Client: Which surface of the target does this binder cover?

Consultant: A patch of loops, strand and a short helical turn, where exposed aromatic and proline side chains lie among polar ones. The target is an acyl-CoA thioester hydrolase from Pseudomonadota, and the binder is a helical minibinder of 93 residues. Every structure and binding change here is computed by a model, not measured.

Client: The target sequence is: MRTQQEFDQAFPVQVNIPVQWGDMDAFGHVNNAVYFKYFETARLAYFNAVGVMEDMQADQLGPILAETHAQFKRALVFPDQIIAGANVLENHEYGFLMQYGVFSQQQQAITTLGTGRIVMVDYNSGKKVKPTEKLLGLIAQLQQSHESA

The starting binder is: EEEEEEQEEIKELKKEIMKLMEEIFEKLMKKYGYKDKEEAKEGFKEFENELEKEQNKKYEEYEKKVDSKNSYEAYLLAFKDFMKEALKKLLNQ

The predicted pose of the binder on its target:
Amino acid sequence: MRTQQEFDQAFPVQVNIPVQWGDMDAFGHVNNAVYFKYFETARLAYFNAVGVMEDMQADQLGPILAETHAQFKRALVFPDQIIAGANVLENHEYGFLMQYGVFSQQQQAITTLGTGRIVMVDYNSGKKVKPTEKLLGLIAQLQQSHESA
Amino acid sequence: EEEEEEQEEIKELKKEIMKLMEEIFEKLMKKYGYKDKEEAKEGFKEFENELEKEQNKKYEEYEKKVDSKNSYEAYLLAFKDFMKEALKKLLNQ
């Protein structure tokens, strides 16, 4: 996965993010920790696009990041505008596996791919819960609509 | 031809942006009296974060207006205009 076309095919939800000069490390590249903030931004945009943020807040349910991985293919350098992308790869009994990506406008390339294992949690009890049929259905609708485009 | 011309425009935009960044950095240093490199970096990051929504709004405006094949050029144009406005505000304080 290298081109913007491949990125657009892989990630139904995308957010534009300007690379901040203040996020450069001592070597002049975006600090690796910042990429997980890009992933978080894309994850939140995904749930907004699915249309469940109000329902989750009302039900006091929410996704918790249980595990995340990143593969850094190319460094990001200021000035740049990136696209952060998110998708659901797999449904799990108590959550799902998400994929994330970063596309650099300066480099015209995918610079980063990552994953996040998400667990749905009831904030009152602290216990994991199964994703609702409504949430699973909305995810499936978004995925099917994207694949047909 | 078009590709070579676009590369030169992008190169000049990046130079202008870096010059504006240096001026703003100097003004922020004077205004807040940063003591070392790490404090200055953190202060500039906060400045950038406070203005991020306005920066993205400018990007969307330029993306619609420019007959550009490259979203990076639209970003650079929007960023340049945004930083010019920010510099004017700093000079007036």

How do they meet?

Consultant: Binder helix 1 lies against target W21, F78 and P79. Helix 2 runs along the target from N16 to M24, and helix 3 covers F78 to Q81 along with Q105 and Q106. Each design is compared with the incumbent, the best so far.

Client: I need a binder at least as good as the incumbent. Does K to R at position 45, with E to H at position 48, clear that bar?

Consultant: No, it is predicted to fall far short. Binder K45 forms a salt bridge with target D23, while E48 rests against Q20 and W21 and hydrogen bonds to the backbone of W21 and G22. The mutant has no reliable placement, and the pair leaves the cause unresolved.

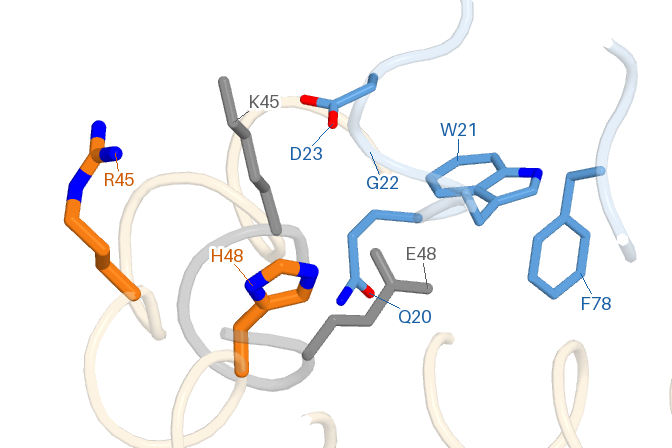
E to H at 48 and K to R at 45, overlaid on the earlier pose near target Q20 to D23, with old side chains gray, new ones orange and target residues blue. These views use one predicted model apiece and draw its polar contacts as dashes; some don't hold up in repeat predictions, and the text doesn't count them.

Client: What would you expect from E to V at position 48 alone?

Consultant: Expect much weaker binding. No dependable pose emerges. A carboxylate is well suited to accepting hydrogen bonds from backbone NH groups, and valine's hydrocarbon side chain probably leaves those of target W21 and G22 without a partner.

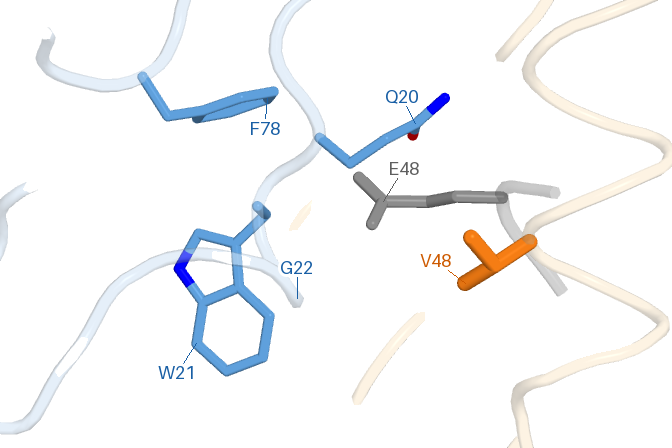
E to V at 48, overlaid on the earlier pose beside target Q20, W21 and G22.

Client: Can E to D at position 48, with L to V at position 76, out-bind the incumbent?

Consultant: No, it falls far short in the prediction, with no settled pose. Aspartate keeps the charge but is a carbon shorter, so it may not reach the target backbone. Valine also shortens the side chain that rests on target P79, so either mutation could be responsible.

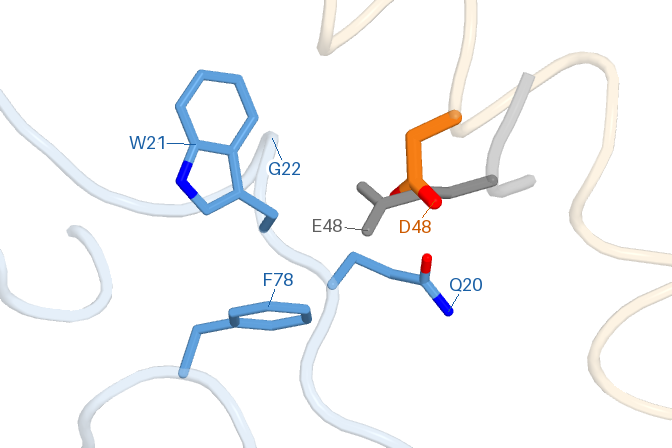
E to D at 48, near target Q20, W21 and G22.

Client: Does F to M at position 79 improve complementarity?

Consultant: No, predicted binding is about unchanged. Methionine lies against target F78 as the binder's phenylalanine does, which suggests that a flexible hydrophobic chain can stand in for the ring. The incumbent stays.

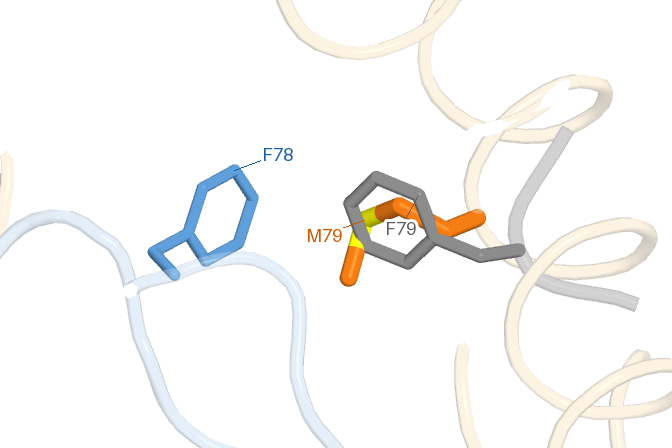
F to M at 79, beside target F78.

Client: Give me a call on Y to F at position 75 with L to A at position 76: keep, cut or indifferent?

Consultant: Cut; predicted binding worsens sharply. Binder Y75 covers target P79, D80 and Q81 and hydrogen bonds to the D80 backbone, while L76 touches P79. The mutations remove a hydroxyl and most of the leucine side chain together, and the model cannot place the result with confidence.

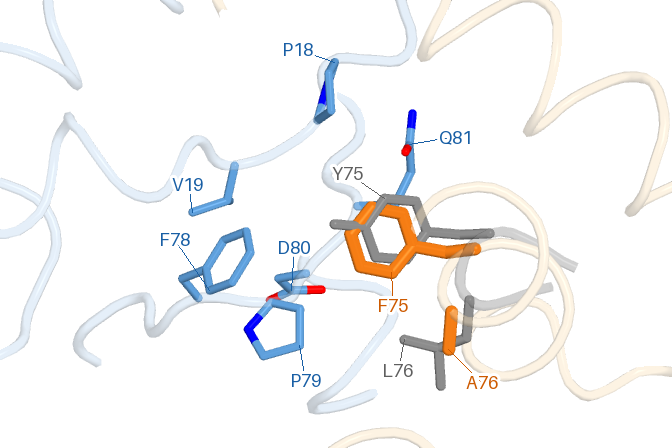
Y to F at 75 and L to A at 76, near target P79, D80 and Q81.

Client: With M to F at position 18, does the binder become less sticky?

Consultant: No, it is predicted to become much stickier. The methionine touches only target F78, whereas phenylalanine reaches both F78 and P79. A broad, flat ring plausibly fits this aromatic and proline surface better. This design becomes the incumbent.

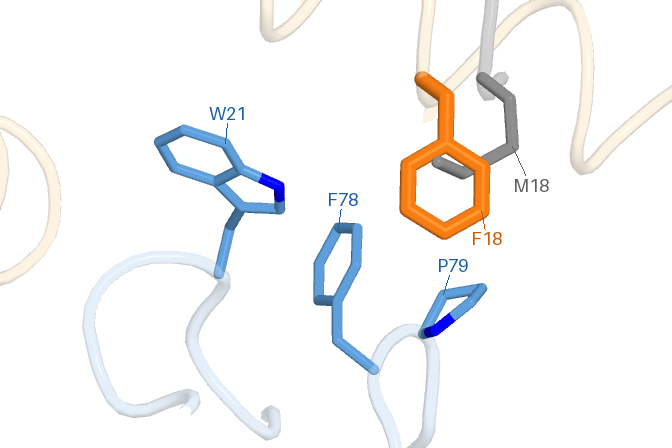
M to F at 18, with target W21, F78 and P79.

Client: Does F to L at position 44, with Y to W at position 72, at least match the new incumbent?

Consultant: No, it is modelled as far weaker, and its pose is uncertain. Binder F44 leans on target W21, while Y72 hydrogen bonds to the P79 backbone and touches Q105 and Q106. Leucine gives up a ring and tryptophan trades a hydroxyl for bulk; either might spoil the fit.

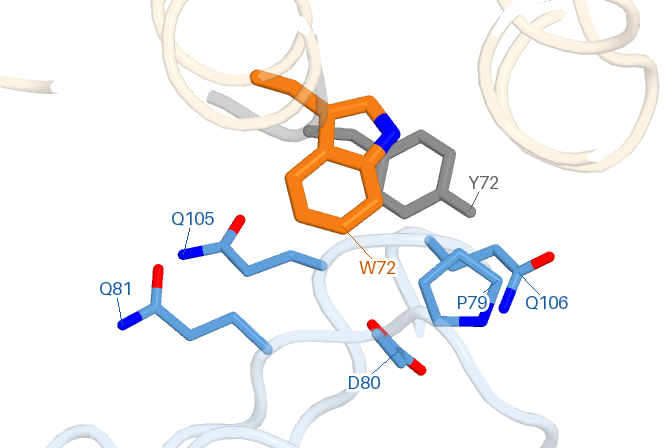
Y to W at 72, near target P79, Q105 and Q106.

Client: What should I expect from F to V at position 18?

Consultant: Much weaker binding, likely. Valine still touches target F78 but misses P79. New contacts appear elsewhere, including binder I17 on P79, while binder N56 loses hydrogen bonds to target N16 and Q81. Methionine and valine both trail phenylalanine, so spanning F78 and P79 from this position seems to matter.

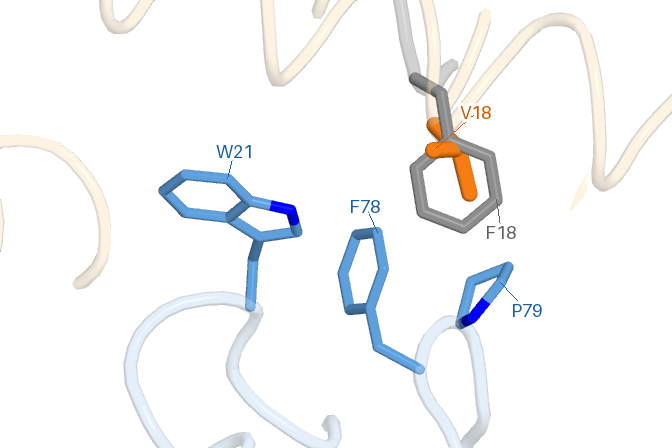
F to V at 18, with target W21, F78 and P79.

Client: Can E to S at position 1, with M to I at position 29, out-bind the incumbent?

Consultant: Yes, the prediction says it can. Neither position has a lasting target contact before or after, and binder F25 even loses touch with target W21, so the contacts do not explain the gain. Both mutations join F18 in the new incumbent, with neither credited separately.

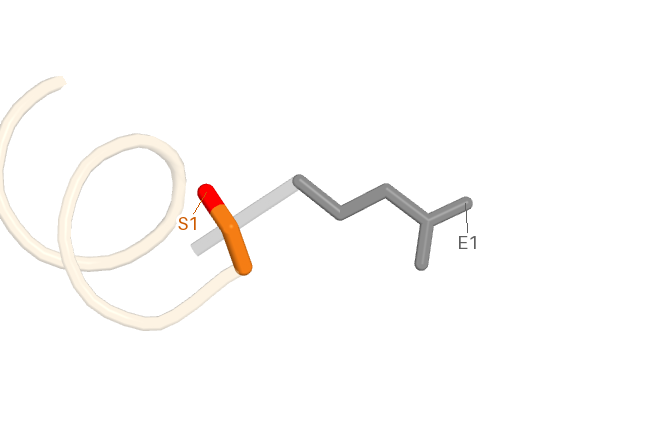
E to S at 1, with no target residue near enough to draw.

Client: Does L to G at position 51, with S to L at position 71, improve the fit?

Consultant: No, computed binding worsens. Binder S71 sits against target Q105, which leucine only grazes, and binder N56 stops resting on target N16. Position 51 has no regular target contact, but glycine tends to destabilize helices, so either mutation could contribute.

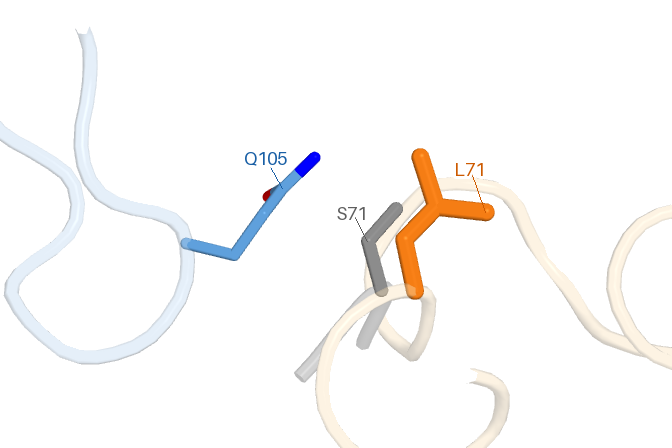
S to L at 71, beside target Q105.

Client: Keep, cut or indifferent on Y to T at position 75 with E to K at position 85?

Consultant: Cut; predicted binding worsens. Threonine still touches target D80 and Q81 but loses P79 and the hydrogen bond to the D80 backbone. Binder E52 also loses its hydrogen bond to target Q20, despite added packing elsewhere. Position 85 stays clear of the target, so the smaller side chain at 75 is the likelier cause, though it is not isolated.

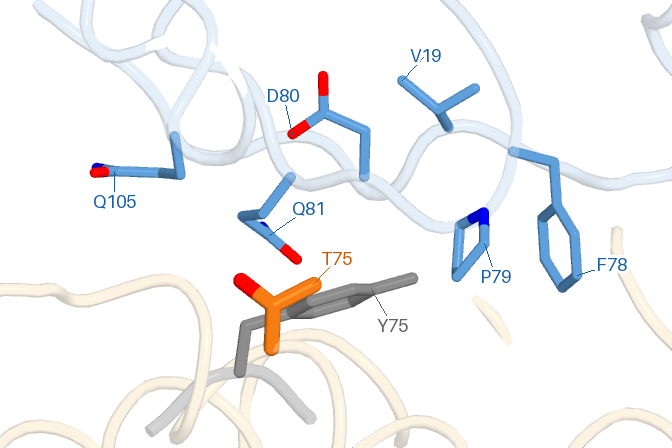
Y to T at 75, near target P79, D80 and Q81.

Client: With N to Q at position 56 and F to M at position 79, does the binder become less sticky?

Consultant: Yes, far less sticky in the model. Binder N56 nestles against target N16 and P18, hydrogen bonding to the N16 backbone and to Q81. Glutamine loses those bonds and only brushes the site, as though its extra carbon misplaces the amide. M79 keeps its contact with target F78 and is neutral alone in an earlier design, so suspicion falls on position 56.

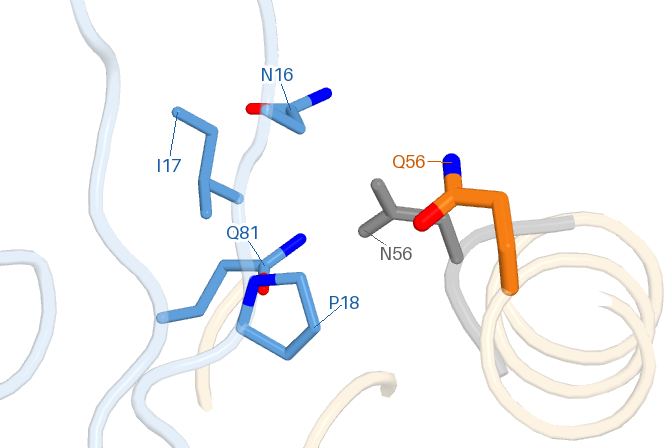
N to Q at 56, with target N16, P18 and Q81.

Client: I still need to equal the incumbent. Does E to A at position 60, with K to E at position 69, manage that?

Consultant: No, it is predicted to fall well short. Alanine cannot make the hydrogen bond from binder E60 to target N16, and binder N56, E52 and S71 lose contacts too. Position 69 has no stable target contact, though an indirect effect of its charge reversal remains possible.

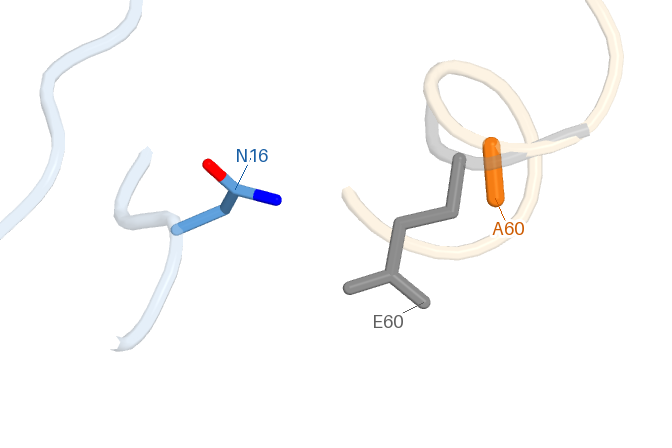
E to A at 60, near target N16.

Client: What would you expect from E to K at position 48 with Q to M at position 55?

Consultant: Expect far weaker binding, with no trustworthy pose. Lysine offers a positive hydrogen bond donor where the backbone of target W21 and G22 appears to need an acceptor. The mutation at 55 alters a side chain resting on target P18, and its share is unknown.

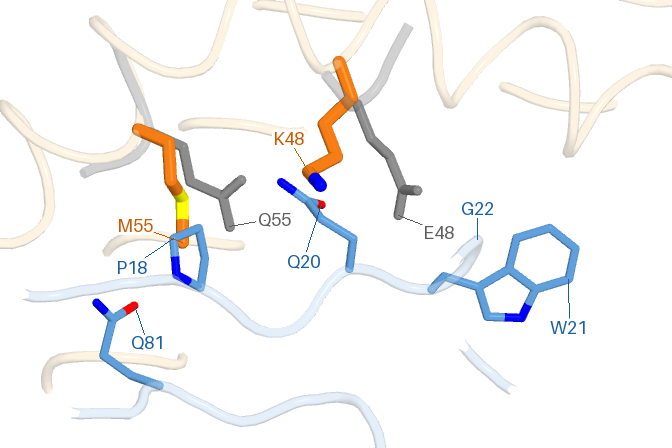
E to K at 48 and Q to M at 55, overlaid on the earlier pose near target P18, Q20, W21 and G22.

Client: Can E to K at position 8 out-bind the incumbent?

Consultant: No, it is a predicted tie. Neither side chain engages the target, which probably explains why reversing the charge matters so little. The incumbent keeps E8.

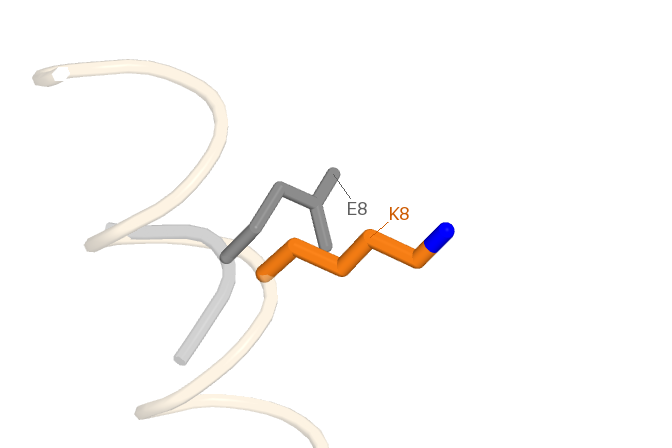
E to K at 8, with no target residue close enough to show.

Client: Does E to H at position 48, by itself, improve complementarity?

Consultant: No, modelled binding worsens greatly, and no convincing pose forms. Histidine can hydrogen bond, but its ring apparently cannot reproduce the carboxylate's hold on the backbone of target W21 and G22. This mutation is damaging even without the arginine at 45.

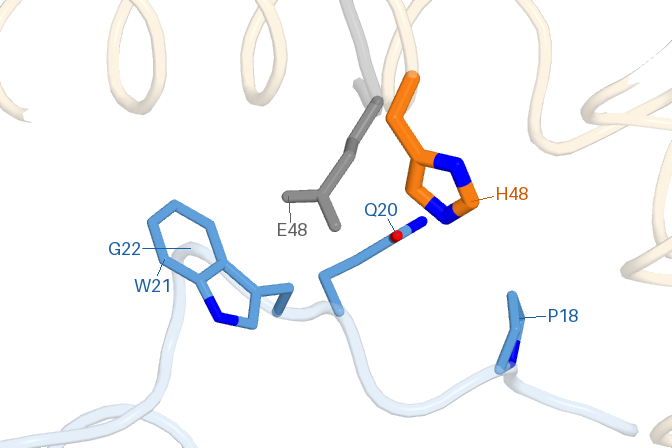
E to H at 48, overlaid on the earlier pose beside target Q20, W21 and G22.

Client: What is your call on N to K at position 56?

Consultant: Cut; predicted binding drops steeply. Lysine keeps none of the asparagine's contacts with target N16, P18 and Q81. Binder E52 also leaves P18 and Q20, and binder K45 comes near the like-charged target K37. New hydrogen bonds elsewhere do not compensate. As with glutamine, a longer side chain seems a poor fit here.

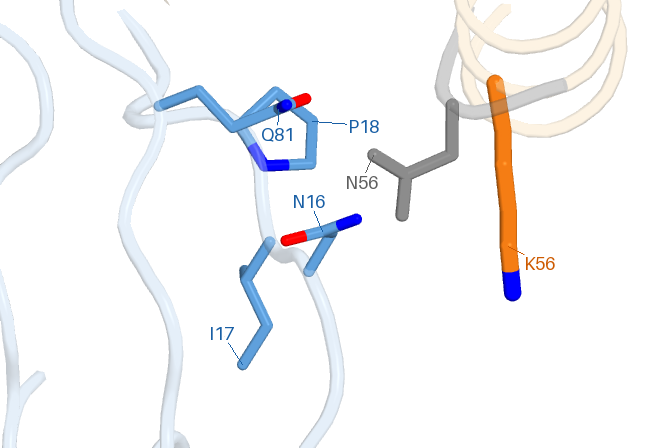
N to K at 56, with target N16, P18 and Q81.

Client: Do K to R at position 41 and Y to E at position 75 make the binder less sticky?

Consultant: Yes, much less by prediction, and the pose is unresolved. Binder K41 lies on target W21, and Y75 covers P79 to Q81. Glutamate removes the ring and could be repelled by target D80, but the arginine may also contribute.

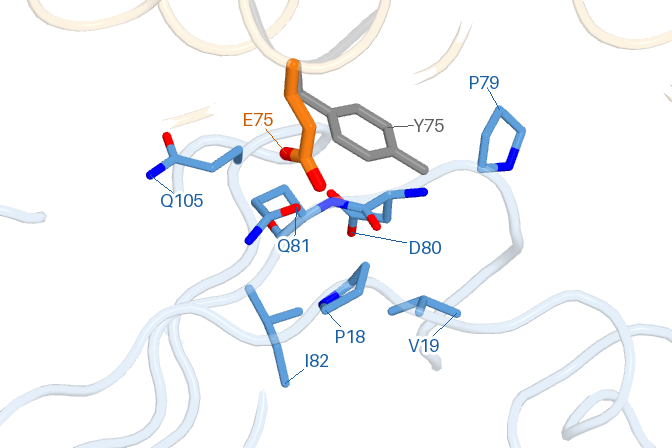
Y to E at 75, overlaid on the earlier pose near target P79, D80 and Q81.

Client: Which design is best overall?

Consultant: The one with E to S at position 1, M to F at position 18 and M to I at position 29. It has a confidently modelled interface and is predicted to bind far better than the start.

Its sequence is: SEEEEEQEEIKELKKEIFKLMEEIFEKLIKKYGYKDKEEAKEGFKEFENELEKEQNKKYEEYEKKVDSKNSYEAYLLAFKDFMKEALKKLLNQ

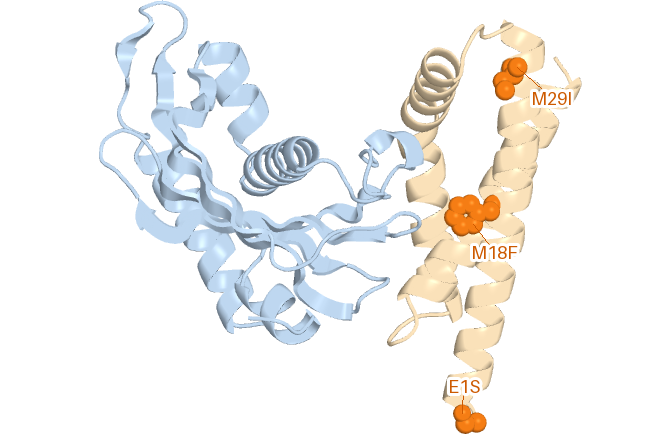
The final complex, with the target pale blue, the binder pale orange and side chains that differ from the start as orange spheres.

Client: So what does this target want from a binder?

Consultant: The predictions favor phenylalanine at binder position 18 across target F78 and P79, glutamate at 48 for the backbone of W21 and G22, and asparagine at 56 for N16 and Q81. Single mutations support each choice. Position 79 accepts phenylalanine or methionine against target F78.

Paired mutations give less certain support for keeping binder F44 on target W21, E60 at N16, and Y72, Y75 and L76 around P79. S1 and I29 are favored together, for reasons the contacts do not reveal.

The predictions argue against replacing E48, lengthening N56, or shrinking the rings at 18 and 75. They favor broad hydrophobic side chains on the target's exposed rings, and polar groups of just the reach needed to meet its backbone.